The target is a nuclear transport factor 2 family protein from Pseudomonadaceae.

Target sequence: MASDTDGDYNNGSTLLPEQHMDTLLQHQQINDLLIRYGCALDERDWTGLGQVFTEQARVDYGSLGIFEGRDAVVAVAREFIESCGATQHLIGNVRIETDADNPDSARTRCYVQATHASRQPDQSGLMTLWGEYRDQLVRQGDGWAITARSLVIQHIHGDIGVALKGAGH

Starting binder sequence: SPDGKPSPPFLIMVYAMAQEVVAQDNAGLPAEERRAALDKEMSEVREEARAYMKAKGVPKARQAIVLKRLEEIKQEFIAQ

A model of the two together, with the target as the first chain:
């Protein structure tokens, strides 16, 4: 155990345990990963989107489809987002579960609110999805990646046609 | 699958989203009216899917397979 040089000053065991600091860093990294997912979609950063997932990731969007592997996940997301105009994916209410006996894995839940505007200049349609992602994460390099994801759709509102009409153009 | 066969393709995803929206928008109506709205709206989405596939150069035989799958998805949704 490395000792803190401030140990001469007895501040109620002033050292944070290394496990506590590791947990704080871990939570920060996991939050950043989930936010990067939303940012990559809105920025149309397909390489960055792929880096959020492990190569063998399985993404289960329920009735919207099941996608096996990073490439399949990125391909369907790309086709959908490129068929829209502006999009905004807000990620929030992140809850993280870790297991000290399995420090290279974690489980998370978060909400997503994803709004999609029409690409067509003569259309003002919007479509918004409210959902909950439930994720299995693994440590990858100095960070984390999603190896399994499921979506629970809570509500969808708006003009689904924003995606189909844009896809033809 | 990236090998040119649509993995549950973009069209299935959009179709399923449209079903959820139609169901939500008509939840306050009697069952007969909910079903009529679903039948009408999802027929329109299938025609848009046909137009999308034509624009992408999808062979007609493949278009038919996809459209049949979309109709099956609607029937599964109704059965729930």
């Amino acid at each position: 155990m490395a000792s803190d040089t401030d140990g001469d000053y007895n501040n109620g065991s002033t050292l944070l345990p290394e496990q506590h600091m590791d947990t704080l860093l871990q939570h920060q990294q996991i939050n950043d990963l989930l936010i990067r997912y939303g940012c990559a979609l809105d920025e149309r950063d397909w390489t960055g989107l792929g880096q959020v997932f492990t190569e063998q990731a399985r993404v289960d969007y329920g009735s919207l489809g099941i996608f096996e592997g990073r490439d399949a996940v990125v391909a369907v997301a790309r086709e959908f987002i490129e068929s829209c105009g502006a999009t905004q994916h807000l990620i929030g209410n992140v809850r993280i579960e870790t297991d000290a006996d399995n420090p290279d894995s974690a489980r998370t839940r978060c909400y997503v609110q994803a709004t999609h505007a029409s690409r067509q200049p003569d259309q003002s349609g919007l479509m918004t999805l409210w959902g909950e992602y439930r994720d299995q994460l693994v440590r990858q390099g100095d960070g984390w990646a999603i190896t399994a994801r499921s979506l629970v759709i809570q509500h969808i509102h708006g003009d689904i046609g924003v995606a189909l009409k844009g896809a033809g153009h | 699958s990236p090998d040119g066969k649509p993995s549950p393709p973009f069209l299935i995803m959009v179709y399923a989203m449209a079903q959820e929206v139609v169901a939500q928008d008509n939840a306050g109506l009697p069952a007969e009216e909910r079903r009529a709205a679903l039948d009408k709206e999802m027929s329109e989405v299938r025609e848009e899917a046909r137009a999308y596939m034509k624009a992408k150069g999808v062979p007609k035989a493949r278009q038919a397979i996809v459209l049949k799958r979309l109709e099956e998805i609607k029937q599964e949704f109704i059965a729930q």

All structures and binding outcomes described here are computed, and none comes from an experiment.

What does M17E do in the binder's first helix?

It is predicted to impair binding severely, so the starting design remains the reference. Binder M17 lies against target L64, F80, M127, I156 and I160, whereas the glutamate variant cannot be placed on the target with confidence. A flexible, nonpolar methionine suits this hydrophobic patch, and burying a carboxylate there is probably costly.

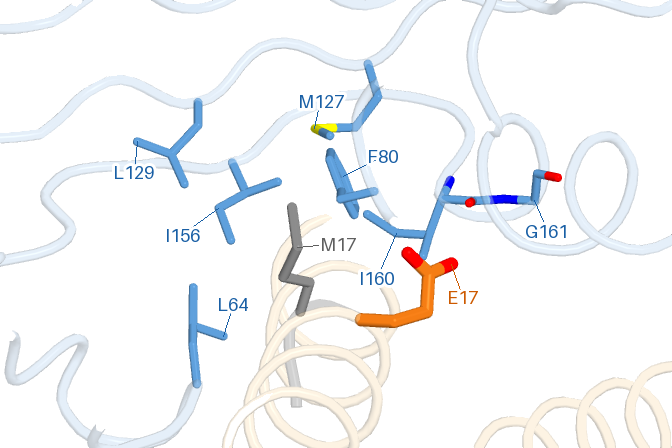
M17E is laid onto the reference pose near target L64, F80, M127, I156 and I160, with the old side chain gray, the new one orange and target residues blue. Throughout, dashed lines are the polar contacts of just the one model drawn; a bond that most other predictions lack is treated as absent in the text.

How does Y15F+E20V fare in the same helix?

The calculation favors the pair, which becomes the reference. Binder position 15 makes no lasting target contact with either ring, while position 20 touches target I156 before and after. Binder M13 loses contact with target Y61 and F67. Valine may be a better neighbor for isoleucine than glutamate is, but neither mutation can be credited alone.

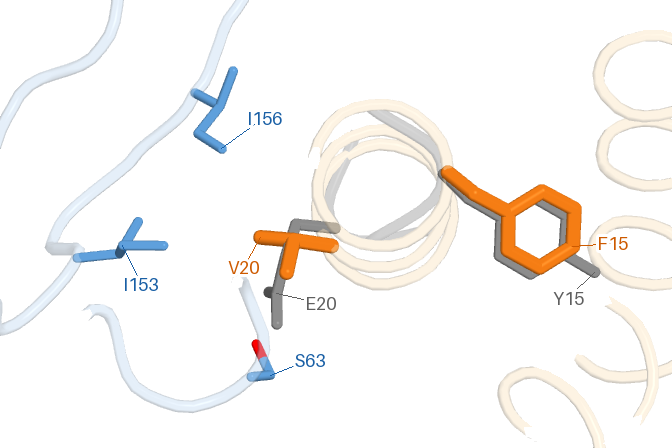
Y15F+E20V is shown with target S63, I153 and I156.

What happens with V21K, one residue further along?

This mutation is predicted to improve binding and is carried forward. In the reference, binder V21 touches only target I156, while lysine also reaches H157, G158 and I160. Its long hydrocarbon stem may account for the gain, although binder M17 loses contact with target I156 and binder Q24 loses a hydrogen bond to target H155.

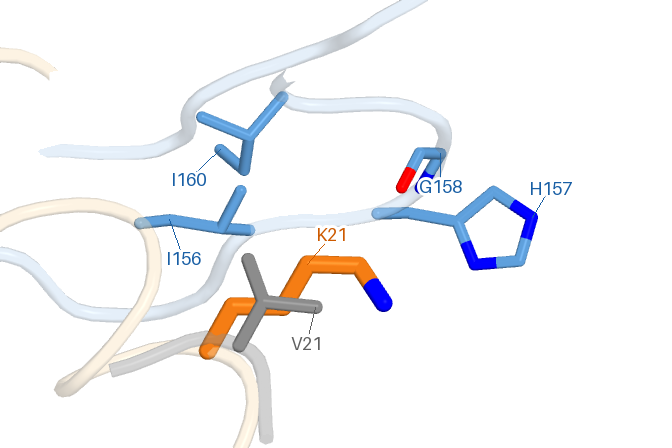
V21K is shown beside target I156, H157, G158 and I160.

How does the first helix respond to V14A?

The variant is strongly disfavored by the calculation and is dropped. Binder V14 rests against target F80 and L164, whereas alanine only grazes L164. Removing valine's two methyl groups probably leaves a gap between hydrophobic surfaces, and new contacts from binder P9 and M13 do not make up for it.

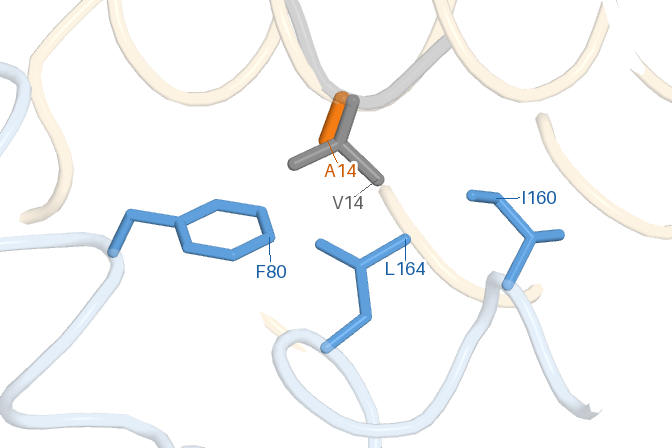
V14A appears with target F80, I160 and L164.

What about F10D, near the start of that helix?

A large loss of binding is predicted, and the reference stands. The ring of binder F10 contacts target E79, F80, A163 and L164. Aspartate forms a hydrogen bond to target S83 but brings a negative charge close to E79, which also loses its hydrogen bonds with binder S7 and Y52. Repulsion between the two acids is a plausible cause.

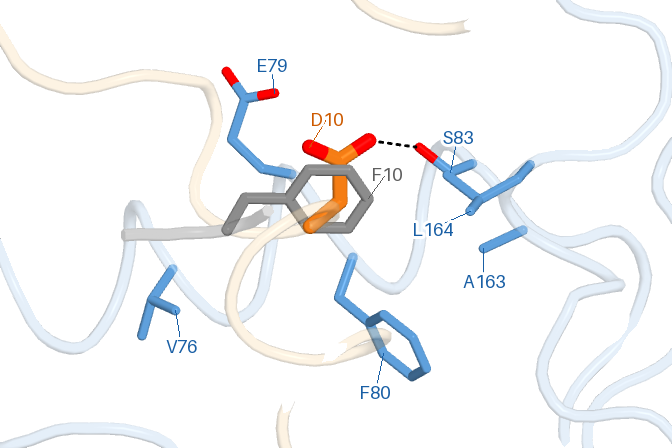
F10D is drawn among target E79, F80, S83, A163 and L164.

What is the effect of A18K, midway along the first helix?

It is predicted to improve binding greatly and joins the reference. Both alanine and lysine touch target I160, so the contact changes lie elsewhere. Binder P9 gains target V76 and binder F10 gains target S83 and A167, while binder K21 stops packing against target I156, H157 and G158. This suggests a small adjustment along the helix, though the contact at position 18 does not itself explain the gain.

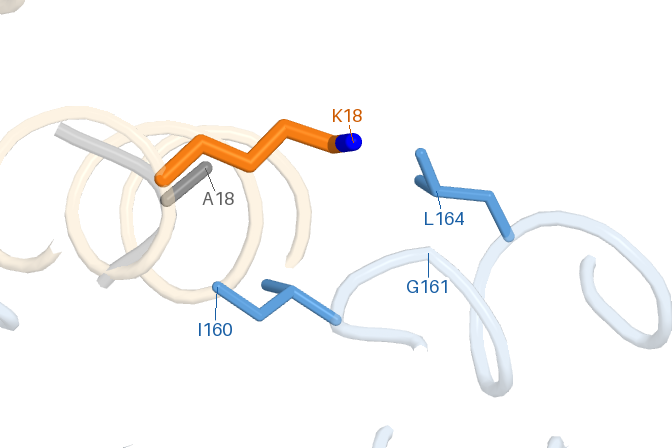
A18K is shown next to target I160, G161 and L164.

How does S7D+I73L compare, with one mutation in a loop and one in the third helix?

Predicted binding is essentially unchanged, and the pair is not kept. Binder S7 hydrogen-bonds to target E79 through both backbone and side chain. Aspartate retains the backbone bond but puts a like charge nearby, which a loop may accommodate more easily than a helix. At binder position 73, leucine contacts target S63 just as isoleucine does.

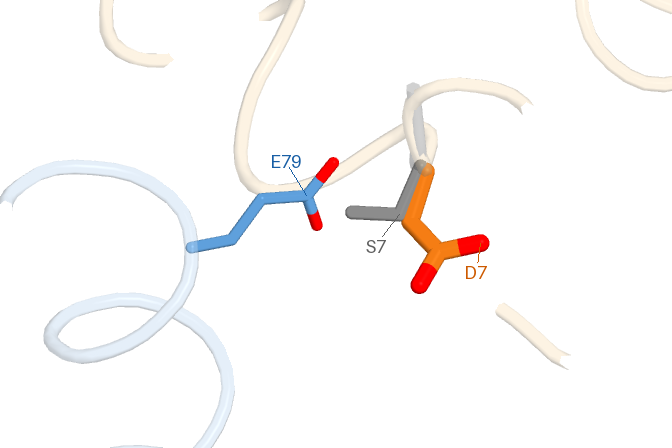
S7D is shown with target E79.

What comes of Q19L+K21V in the first helix?

The calculation is about neutral, leaving the reference in place. Binder position 19 has no consistent target contact in either form. Valine at 21 gives up lysine's hydrogen bond to the backbone of target I156 but lies against I156 and I160. Hydrophobic contact may offset the lost bond, although the accompanying mutation prevents a clean comparison.

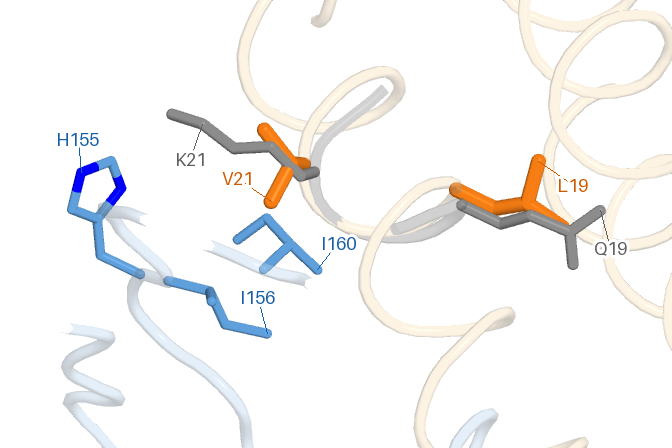
Q19L+K21V appears with target H155, I156 and I160.

And K21A+Q24S, toward the end of that helix?

Together they are predicted to impair binding sharply, and both are discarded. Binder A21 still touches target I156 and I160 but cannot make lysine's hydrogen bond. Binder Q24 skims the target strand from I153 to I156, while serine brushes only H155. Shortening both side chains may loosen this end of the helix, but their separate effects are unknown.

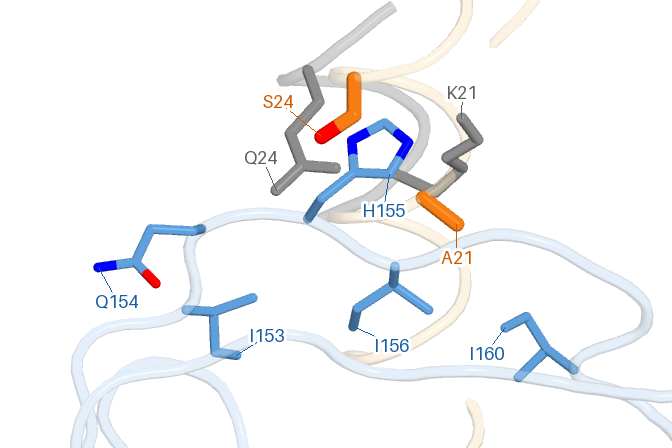
K21A+Q24S is drawn with target I153, Q154, H155, I156 and I160.

What does F10A do to the design?

It makes little difference to predicted binding, and the reference keeps phenylalanine. Binder F10 spans target E79, F80, S83, A163, L164 and A167, of which alanine retains only E79. The ring therefore seems dispensable in this background despite its broad contact. The earlier F10D penalty probably owes more to adding aspartate than to removing the ring.

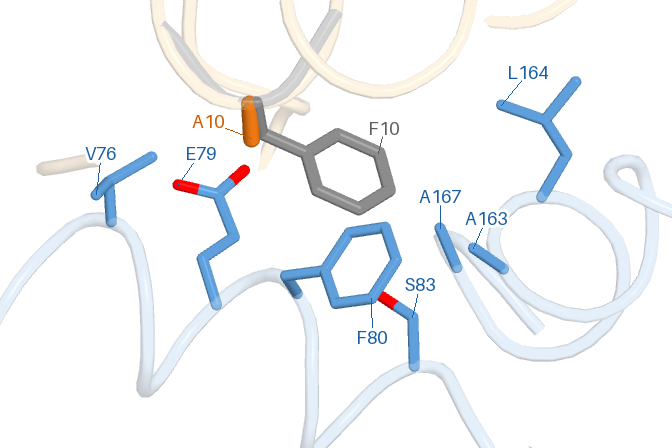
F10A is shown among target E79, F80, S83, A163, L164 and A167.

How does the charge reversal K18E fare?

The calculation strongly disfavors it, so lysine stays. Glutamate still touches target I160, but the changes that accompanied A18K are undone. Binder P9 loses target V76, binder F10 loses target S83 and A167, and binder K21 returns to its earlier packing. Position 18 may influence how the helix sits, and this variant alone cannot show whether charge is responsible.

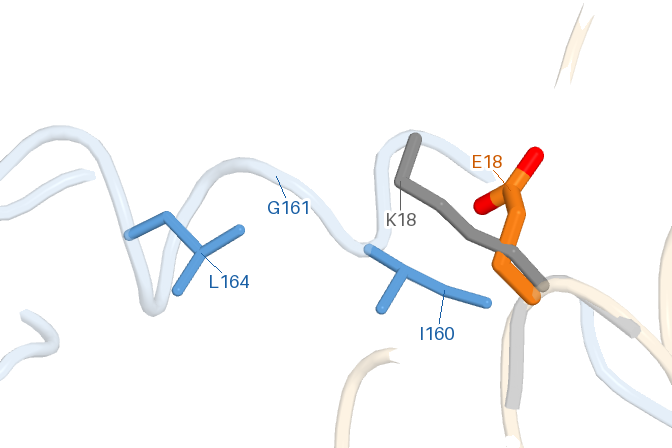
K18E appears beside target I160, G161 and L164.

What follows from V14P+A16K in the first helix?

This pair is predicted to impair binding heavily and is set aside. Proline at binder position 14 keeps target F80 but trades L164 for A163, while lysine at 16 keeps target L64 and loses S63. The binder shifts on the target, and its S7 loses the hydrogen bonds to target E79. Proline may distort the helix and lysine may crowd a site that fits alanine, so either could contribute.

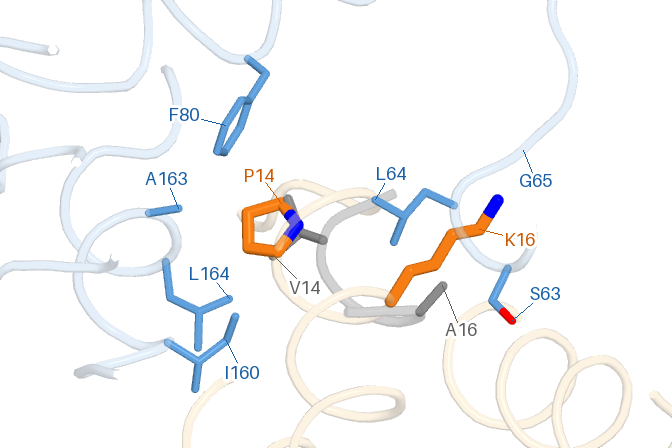
V14P+A16K is shown with target S63, L64, F80, A163 and L164.

What about Y52F+F77R, in the second and third helices?

The calculation has no clear preference, so the reference is retained. Without its hydroxyl, binder residue 52 loses a hydrogen bond to the backbone of target L164 but still rests against that residue. Binder position 77 hardly reaches target S63 with either side chain. The hydrogen bond appears to be optional, at least in this pairing.

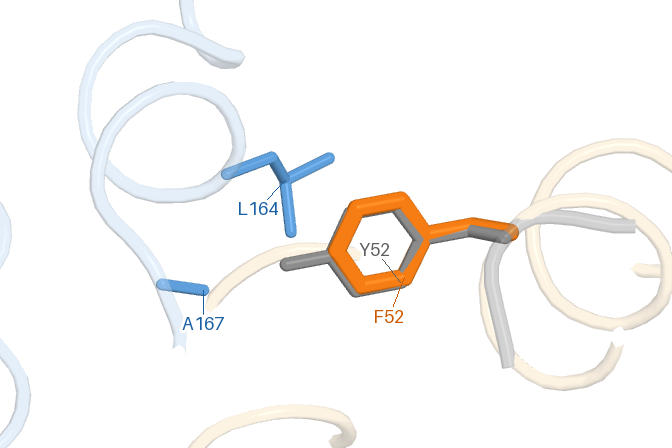
Y52F is drawn near target L164 and A167.

How does K18L compare with the reference?

Leucine is strongly disfavored by the calculation and is not adopted. Like lysine, it touches target I160. As with glutamate, however, binder P9 loses target V76, binder F10 loses target S83 and A167, and binder K21 resumes its earlier packing. Since a neutral residue gives the same pattern, negative charge is not needed to produce the penalty.

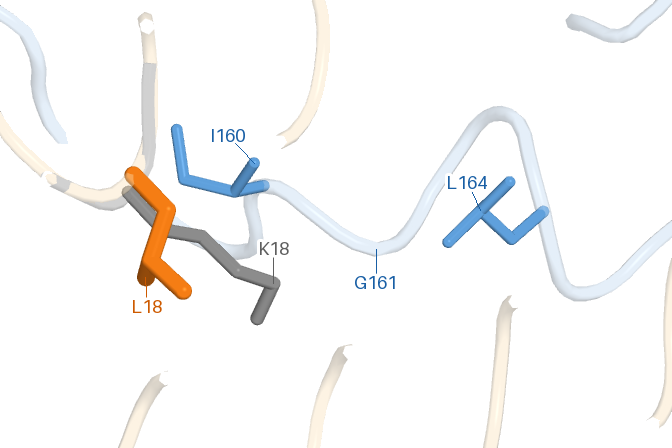
K18L is shown with target I160, G161 and L164.

What happens with K21R?

Predicted binding holds about level, and lysine remains in the reference. Arginine at binder position 21 makes the same hydrogen bond to the backbone of target I156 and the same contact with I160. Both side chains offer a long stem ending in a hydrogen-bond donor, which probably makes them interchangeable here.

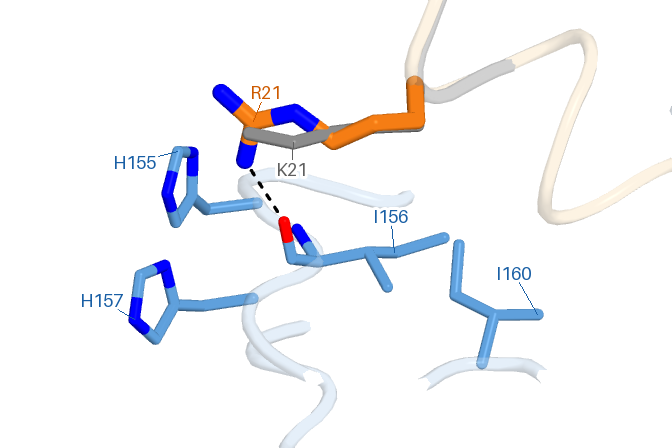
K21R appears with target H155, I156, H157 and I160.

What is the effect of K18F?

The calculation rates it about equal to the reference, which is kept. Phenylalanine touches target I160 and adds G161. Binder F10 loses target L164, but the contacts gained with A18K persist. Positive charge is thus not required, and the leucine result argues against hydrophobicity alone. Reach or shape may be what lysine and phenylalanine share, though the contacts do not settle this.

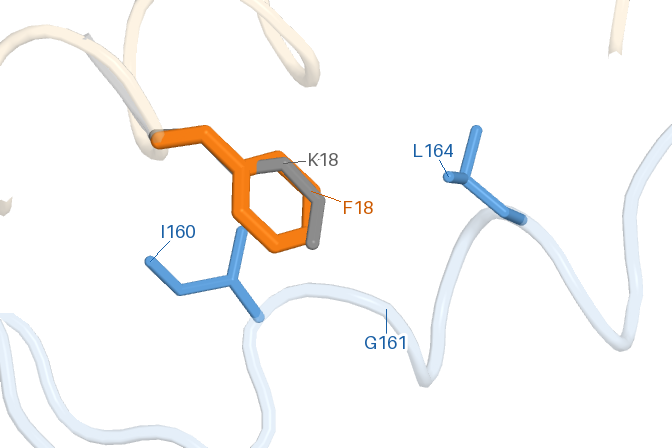
K18F is drawn beside target I160, G161 and L164.

How does V20E+Y52F fare?

It is neither favored nor disfavored to any clear degree, and is not carried forward. Binder V20 lies against target I153 and I156, whereas glutamate keeps I153 and hydrogen-bonds to target S63. Binder F52 again touches target L164 without tyrosine's hydrogen bond. These gains and losses may cancel, or each may simply be small.

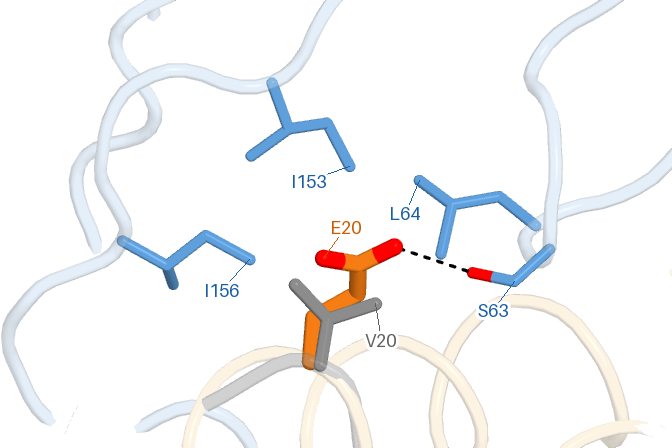
V20E is shown with target S63, L64, I153 and I156.

What does F15S do in the first helix?

It leaves predicted binding much as it is, and the reference is unchanged. Binder F15 touches target L164 in the reference, while serine makes no persistent target contact. The ring seems to contribute little in this background.

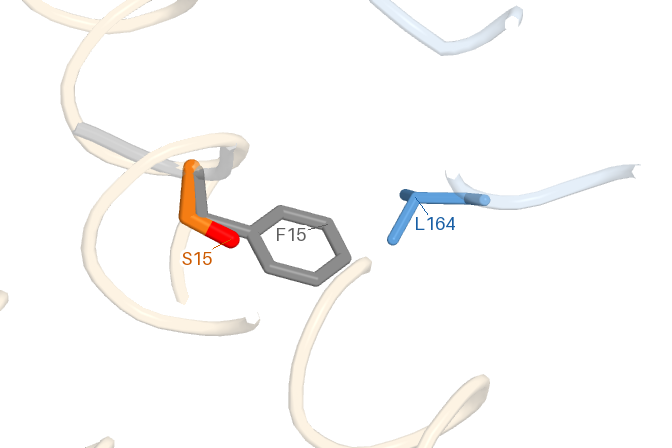
F15S appears with target L164.

Which design comes out best overall?

It is the reference carrying Y15F+A18K+E20V+V21K, which is predicted to bind far better than the starting design and has a confidently modelled interface.

Its sequence is: SPDGKPSPPFLIMVFAMKQVKVAQDNAGLPAEERRAALDKEMSEVREEARAYMKAKGVPKARQAIVLKRLEEIKQEFIAQ

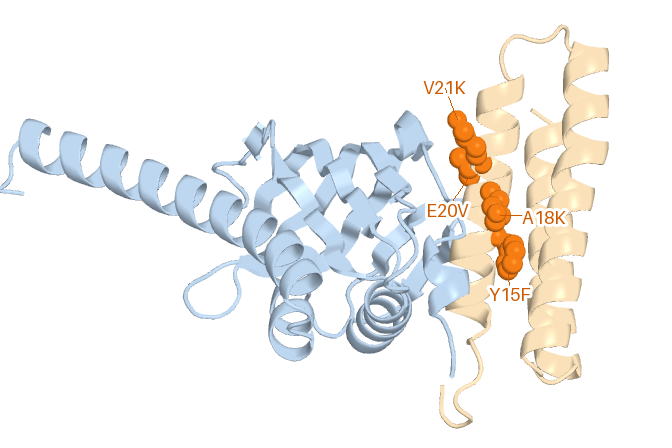
The whole final complex is shown with the target pale blue, the binder pale orange and the side chains that differ from the start as orange spheres.

What does this target want from a binder?

The predictions favor a helix that lays nonpolar side chains across target L64, F80, M127, I156, I160 and L164. Binder V14 and M17 are central, with valine's bulk preferred at 14 and a long, uncharged side chain at 17. Binder M13 also contacts this surface broadly, although no variant tests it.

Beside target I160, the calculation prefers lysine or phenylalanine at binder position 18 to alanine, leucine or glutamate. At binder position 21, lysine or arginine can reach the backbone of target I156, though valine is tolerated alongside Q19L once K18 is present. There is more freedom at binder positions 10 and 15, where either ring can be removed, and paired mutations suggest latitude at 7, 20, 52, 73 and 77.

The predictions argue against acidic residues at binder positions 10, 17 and 18, against shrinking V14, against combining proline at 14 with lysine at 16, and against shortening K21 and Q24 together.